Target, a DUF3870 domain-containing protein from Actinomycetota: MESVCINTYLFSGYARLPHDVSHQPVNARVGVVLEVDETGMIVGVSSTLLTELARDYLARLLCGRSVITERQEMESLVRRRYRGHSQGALIFALRRVFEAVDQSPIVIETQAP

Starting antibody Fv: VH: QVQLQESGPGLVKPSETLSLTCTVSGFSMSEQHLHWVRQAPGKGLEWLGVILIGGFTFYNTPFTSRLTISVDTSKNQFSLKLSSVTAADTAVYYCARGEGNAFDHWGQGTLVTVSS VL: EIVLTQSPDFQSVTPKEKVTITCRASQSVNKNLHWYQQKPDQSPKLLIKHATTLESGIPSRFSGSGSGTDFTLTINSLEAEDAATYYCQQYSNQLITFGQGTKLEIK

The site spans a target loop at C5 and N7, strand residues D37, M41 and V43, and a stretch of helix and loop from A59 to E70. VH covers the first loop, the strands and A59 to C63, while VL meets M41 and the stretch from R60 to E70. Binder residues are prefixed VH or VL, and unprefixed residues are the target's. Numbering is sequential along each chain. All structures and outcomes here are model predictions, untested by experiment. Each mutant is made from the best design so far, called the baseline.

In simulations of the complex, the VH F56T mutant binds far less favorably than the baseline. The original ring, in CDR-H2, lies against A59, R60 and C63, whereas the mutant has no reliable placement on the target. Threonine is probably too small to cover this patch.

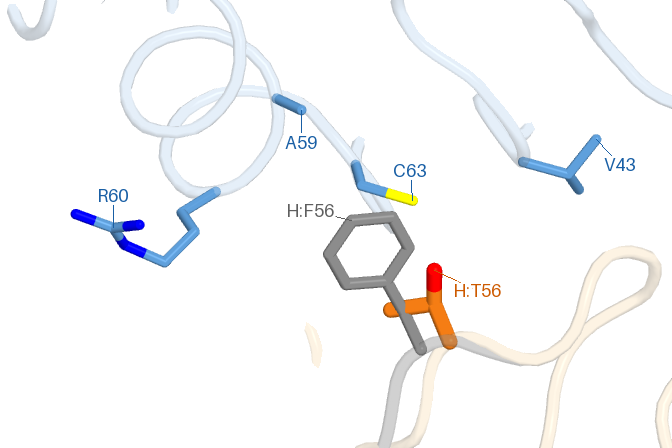
VH F56T beside A59, R60 and C63, with the old side chain gray, the new one orange and target residues blue. Only one of the repeated predictions is pictured each time, with dashes for its possible hydrogen bonds; the discussion ignores those that don't recur across predictions.

The sequence containing VH I53N and VL S92T is predicted to bind much more loosely. In the baseline, VH I53 rests on V43 and VL S92 makes no lasting contact. The mutant's pose is uncertain. Losing a hydrophobic partner for V43 is a plausible cause, but the two mutations cannot be separated.

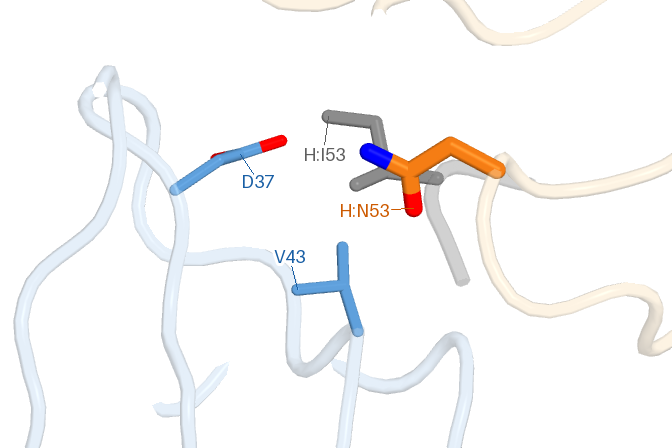
VH I53N with D37 and V43.

Benchmarked against the baseline, VH E31D ranks far lower for predicted binding. The CDR-H1 glutamate lies along C5 and N7, and its backbone hydrogen-bonds to N7. Aspartate keeps the charge but yields no dependable complex, which suggests that side-chain reach matters here.

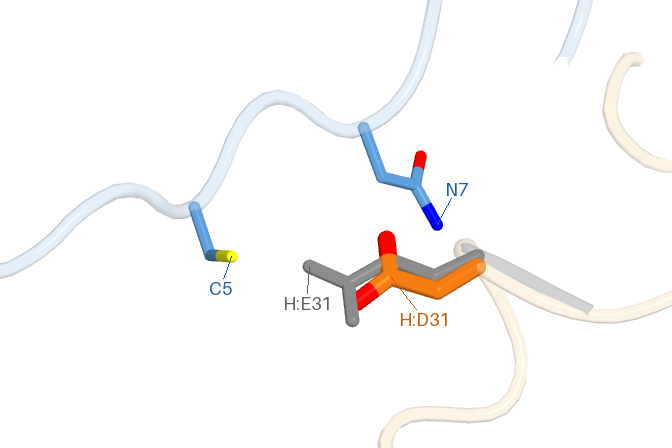
VH E31D with C5 and N7.

The VH G100L form is expected to grip the target far less tightly. This CDR-H3 glycine just grazes D37, T39 and M41, and with leucine the binder cannot be placed reliably. There may be no room for a bulky side chain, or the loop may need glycine's backbone freedom.

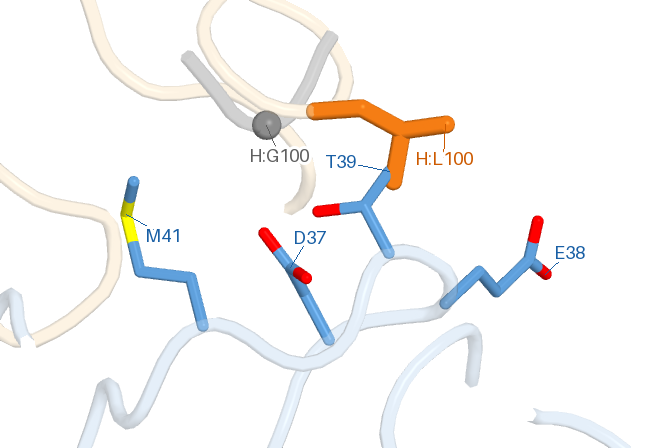
VH G100L laid onto the baseline pose, near D37, T39 and M41.

Judged against the baseline, VL Q94D confers greatly diminished binding in the model. The CDR-L3 glutamine hydrogen-bonds to the backbone of R60 and C63, and both bonds to and leans on R65. No clear pose emerges for the mutant. Aspartate might seem a good partner for arginine, but its shorter side chain cannot donate hydrogen bonds, which probably breaks this network.

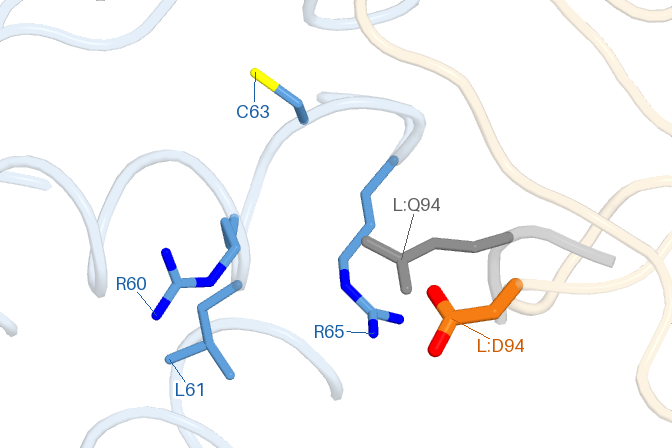
VL Q94D laid onto the baseline pose, near R60, C63 and R65.

Predicted binding after VH F58L is stronger. The CDR-H2 phenylalanine sits against C63, while leucine only brushes C63 and G64. Lighter contact does not itself explain the gain, though a smaller hydrophobic side chain may let its neighbors settle better. This mutant becomes the baseline.

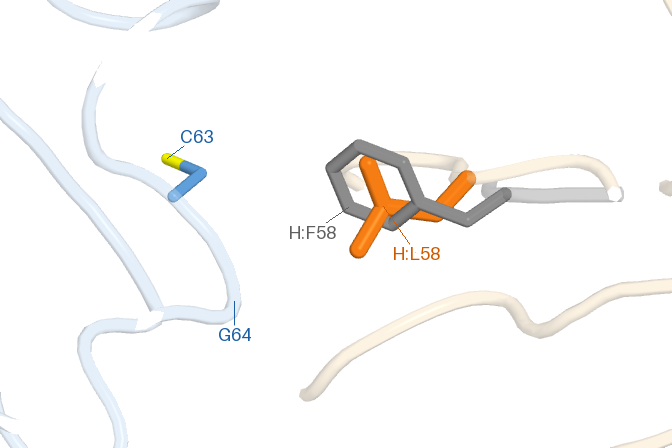
VH F58L with C63 and G64.

In simulations, the VH L58Q mutant binds far less favorably than the new baseline. Leucine's light touch on C63 and G64 gives way to an uncertain pose. Since phenylalanine and leucine both support a defined complex, the position appears to prefer a nonpolar side chain. VH L58 stays.

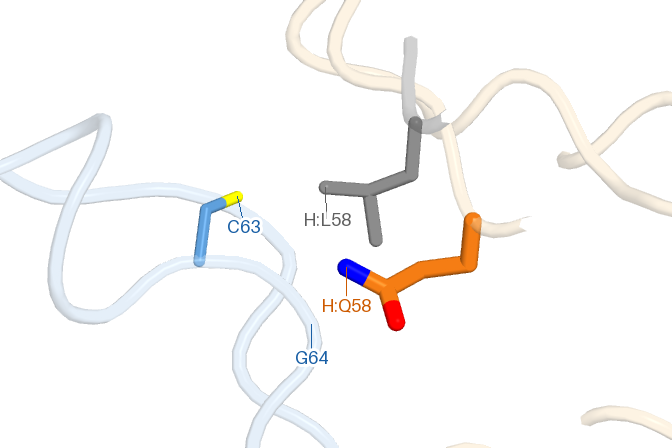
VH L58Q with C63 and G64.

The sequence containing VH I53W is computed to bind much more loosely. Isoleucine now nestles against both T8 and V43, and the tryptophan mutant finds no convincing fit. Hydrophobicity alone seems insufficient, as the indole is probably too large for this space.

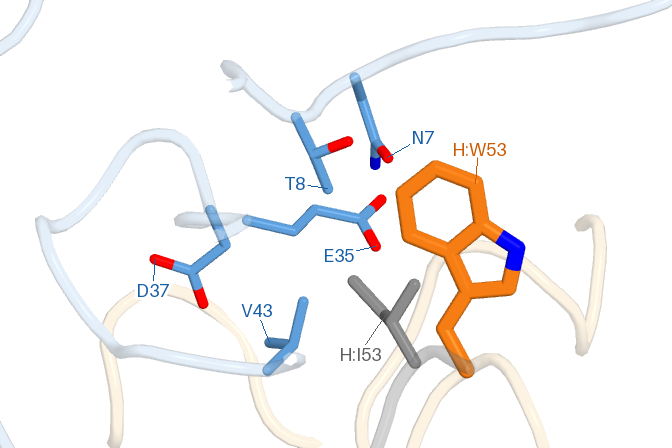
VH I53W laid onto the baseline pose, near N7, T8, D37 and V43.

Benchmarked against the baseline, VH E31Y ranks about equally for predicted binding. Tyrosine keeps the contacts with C5 and N7 and the backbone hydrogen bond to N7, and adds a bond to the backbone of C5 without evident benefit. Together with the aspartate result, this suggests that reach counts for more than negative charge. The baseline keeps VH E31.

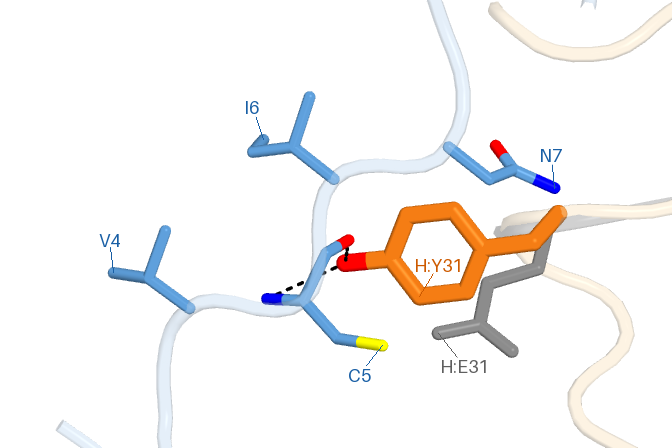
VH E31Y with V4, C5, I6 and N7.

The form carrying VL N30Y and VL L95Q is predicted to grip the target more tightly. In CDR-L1, tyrosine retains asparagine's contact with T69 and adds a hydrogen bond to that residue's backbone. VL position 95 has no persistent target contact before or after. The tyrosine offers the more visible explanation, but an indirect effect of the glutamine on CDR-L3 is also possible. Both mutations enter the baseline.

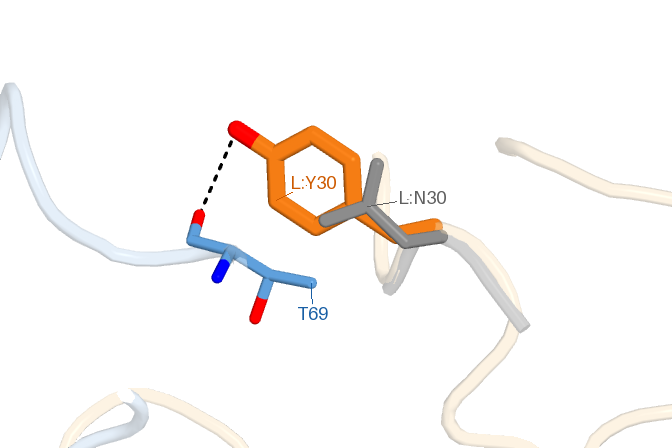
VL N30Y with T69.

Judged against this baseline, VL N93W confers diminished binding in the model. The CDR-L3 asparagine hydrogen-bonds to R65 and, through its backbone, to E70. Tryptophan keeps the backbone bond and reaches E73, but gives up the bond to R65. The new contact apparently does not repay that loss, and the mutation is dropped.

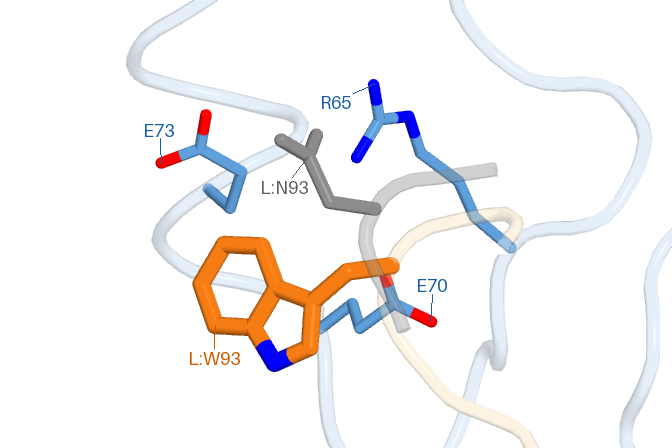
VL N93W with R65, E70 and E73.

Computed binding after VL I96W is stronger. Isoleucine at this CDR-L3 position does not consistently reach the target, whereas tryptophan lies against M41, whose flexible, sulfur-containing side chain suits an aromatic face. Elsewhere, VL Y91 gains a hydrogen bond to the backbone of S66, and VH E31 loses its packing against N7. Fuller coverage of M41 and the added bond probably outweigh that loss. VL W96 is carried forward.

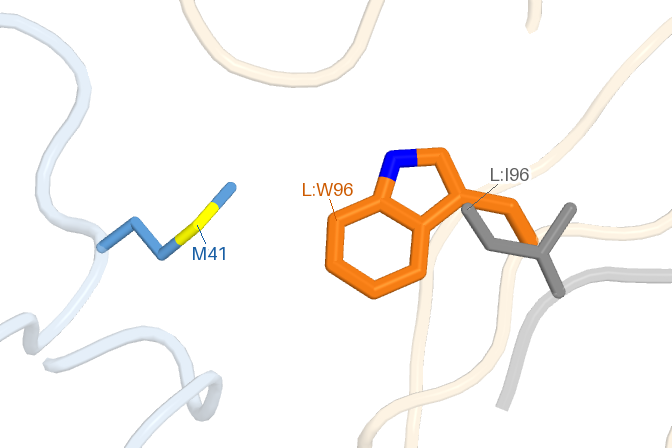
VL I96W with M41.

In the simulated complex, the VH H33L mutant binds far less favorably than the baseline. The CDR-H1 histidine hydrogen-bonds to D37 while resting on M41, and without it the pose is unresolved. Leucine could offer M41 a nonpolar surface, but would likely leave the D37 carboxylate short of a partner.

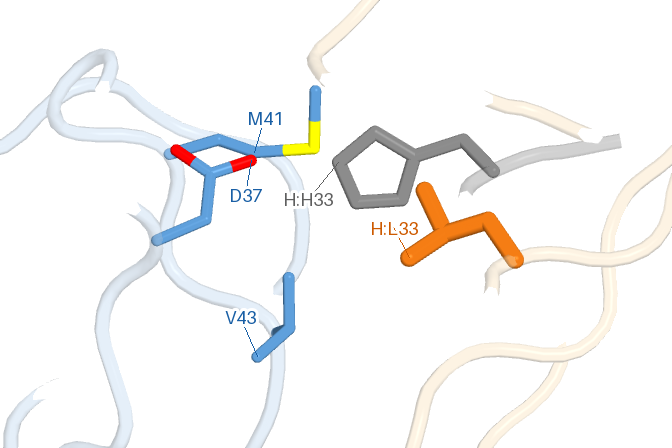
VH H33L with D37, M41 and V43.

The sequence containing VH F56V and VL N93V is predicted to bind much more loosely. VH V56 still touches C63 but misses A59 and R60, and VL V93 merely skims R65 and E70 where asparagine makes hydrogen bonds. VL Q94 gains contact with G64 but loses its bond to the R60 backbone. Packing of VH L52 against V43 and of VL Y91 against G64 also disappears. Both mutations may contribute, as the single mutants at these positions also fare worse.

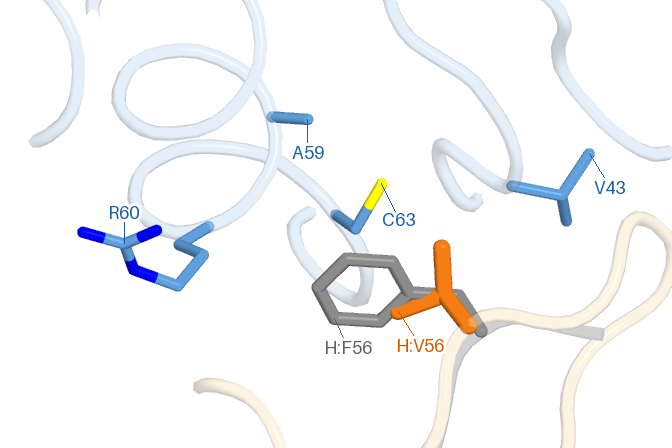
VH F56V with A59, R60 and C63.

Benchmarked against the baseline, VH I53R with VH L58P ranks far lower for predicted binding. Arginine stays on V43 and trades the T8 contact for a hydrogen bond to N7, while proline loses touch with C63 and G64. VH E31 lets go of C5 and N7, and VH L52 leaves V43. A new hydrogen bond from VH N101 to T39 does not compensate, nor do contacts of VL Y30 with I68 and VL Q94 with G64. The long arginine, the rigid proline or both may displace the VH loops.

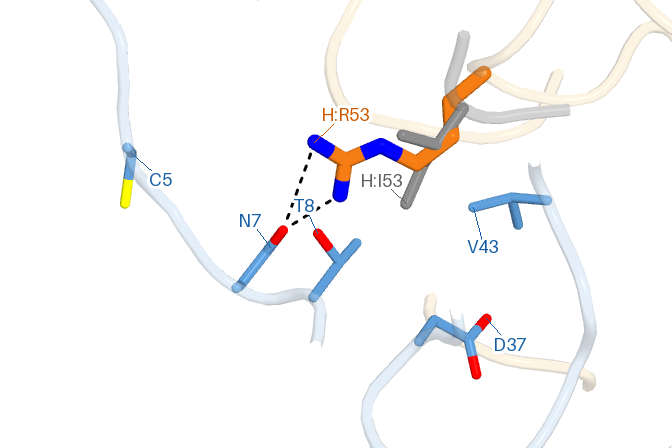
VH I53R with N7, T8 and V43.

The form carrying VH N101D and VL S92G is expected to grip the target far less tightly. In the baseline, VH N101 only grazes T39 and M41, as VL S92 does E70, and the mutant has no trustworthy pose. Such faint contacts do not explain so large a drop. A new negative charge near the strands or a more flexible CDR-L3 could be responsible.

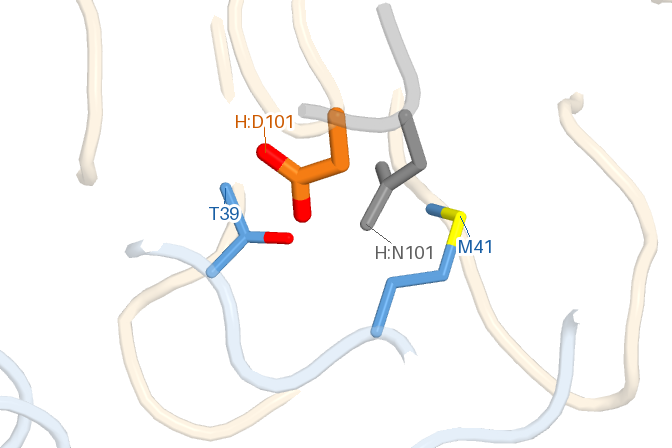
VH N101D with T39 and M41.

The best design overall carries VH F58L, VL N30Y, VL L95Q and VL I96W, and ranks far above the start for predicted binding. Its sequence is: VH: QVQLQESGPGLVKPSETLSLTCTVSGFSMSEQHLHWVRQAPGKGLEWLGVILIGGFTLYNTPFTSRLTISVDTSKNQFSLKLSSVTAADTAVYYCARGEGNAFDHWGQGTLVTVSS VL: EIVLTQSPDFQSVTPKEKVTITCRASQSVYKNLHWYQQKPDQSPKLLIKHATTLESGIPSRFSGSGSGTDFTLTINSLEAEDAATYYCQQYSNQQWTFGQGTKLEIK

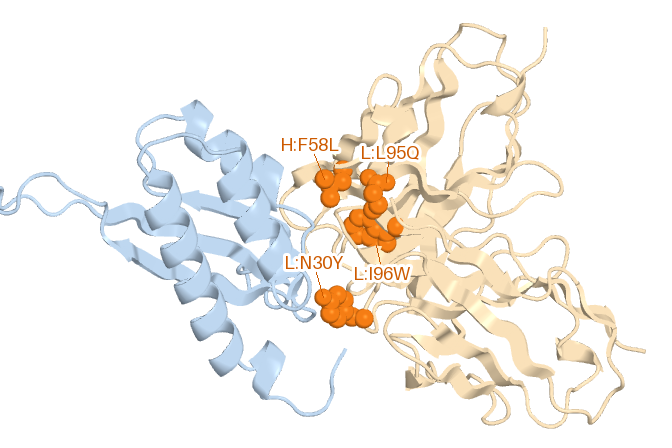
The final complex, with the target pale blue, the binder pale orange and side chains that differ from the start as orange spheres.

For this target, the predictions favor hydrophobic side chains sized to each patch. An aromatic ring at VH 56 covers A59, R60 and C63, a compact aliphatic residue at VH 53 meets T8 and V43 alongside VH L52, and tryptophan at VL 96 reaches M41. Leucine is preferred at VH 58. Tyrosine at VL 30, against T69, is favored together with glutamine at VL 95.

They also favor keeping the polar anchors: VH H33 for D37, VL N93 for R65 and E70, and VL Q94 for R65 and the backbone of R60 and C63. VL Y91 bonds to the backbone of G64 and S66, although no mutant tests it. VH 31 accepts either glutamate or tyrosine beside C5 and N7. The predictions argue against aspartate at VH 31 or VL 94, a small residue at VH 56, glutamine at VH 58, added bulk at VH 53 or VH 100, and exchanging an anchoring hydrogen bond for hydrophobic surface.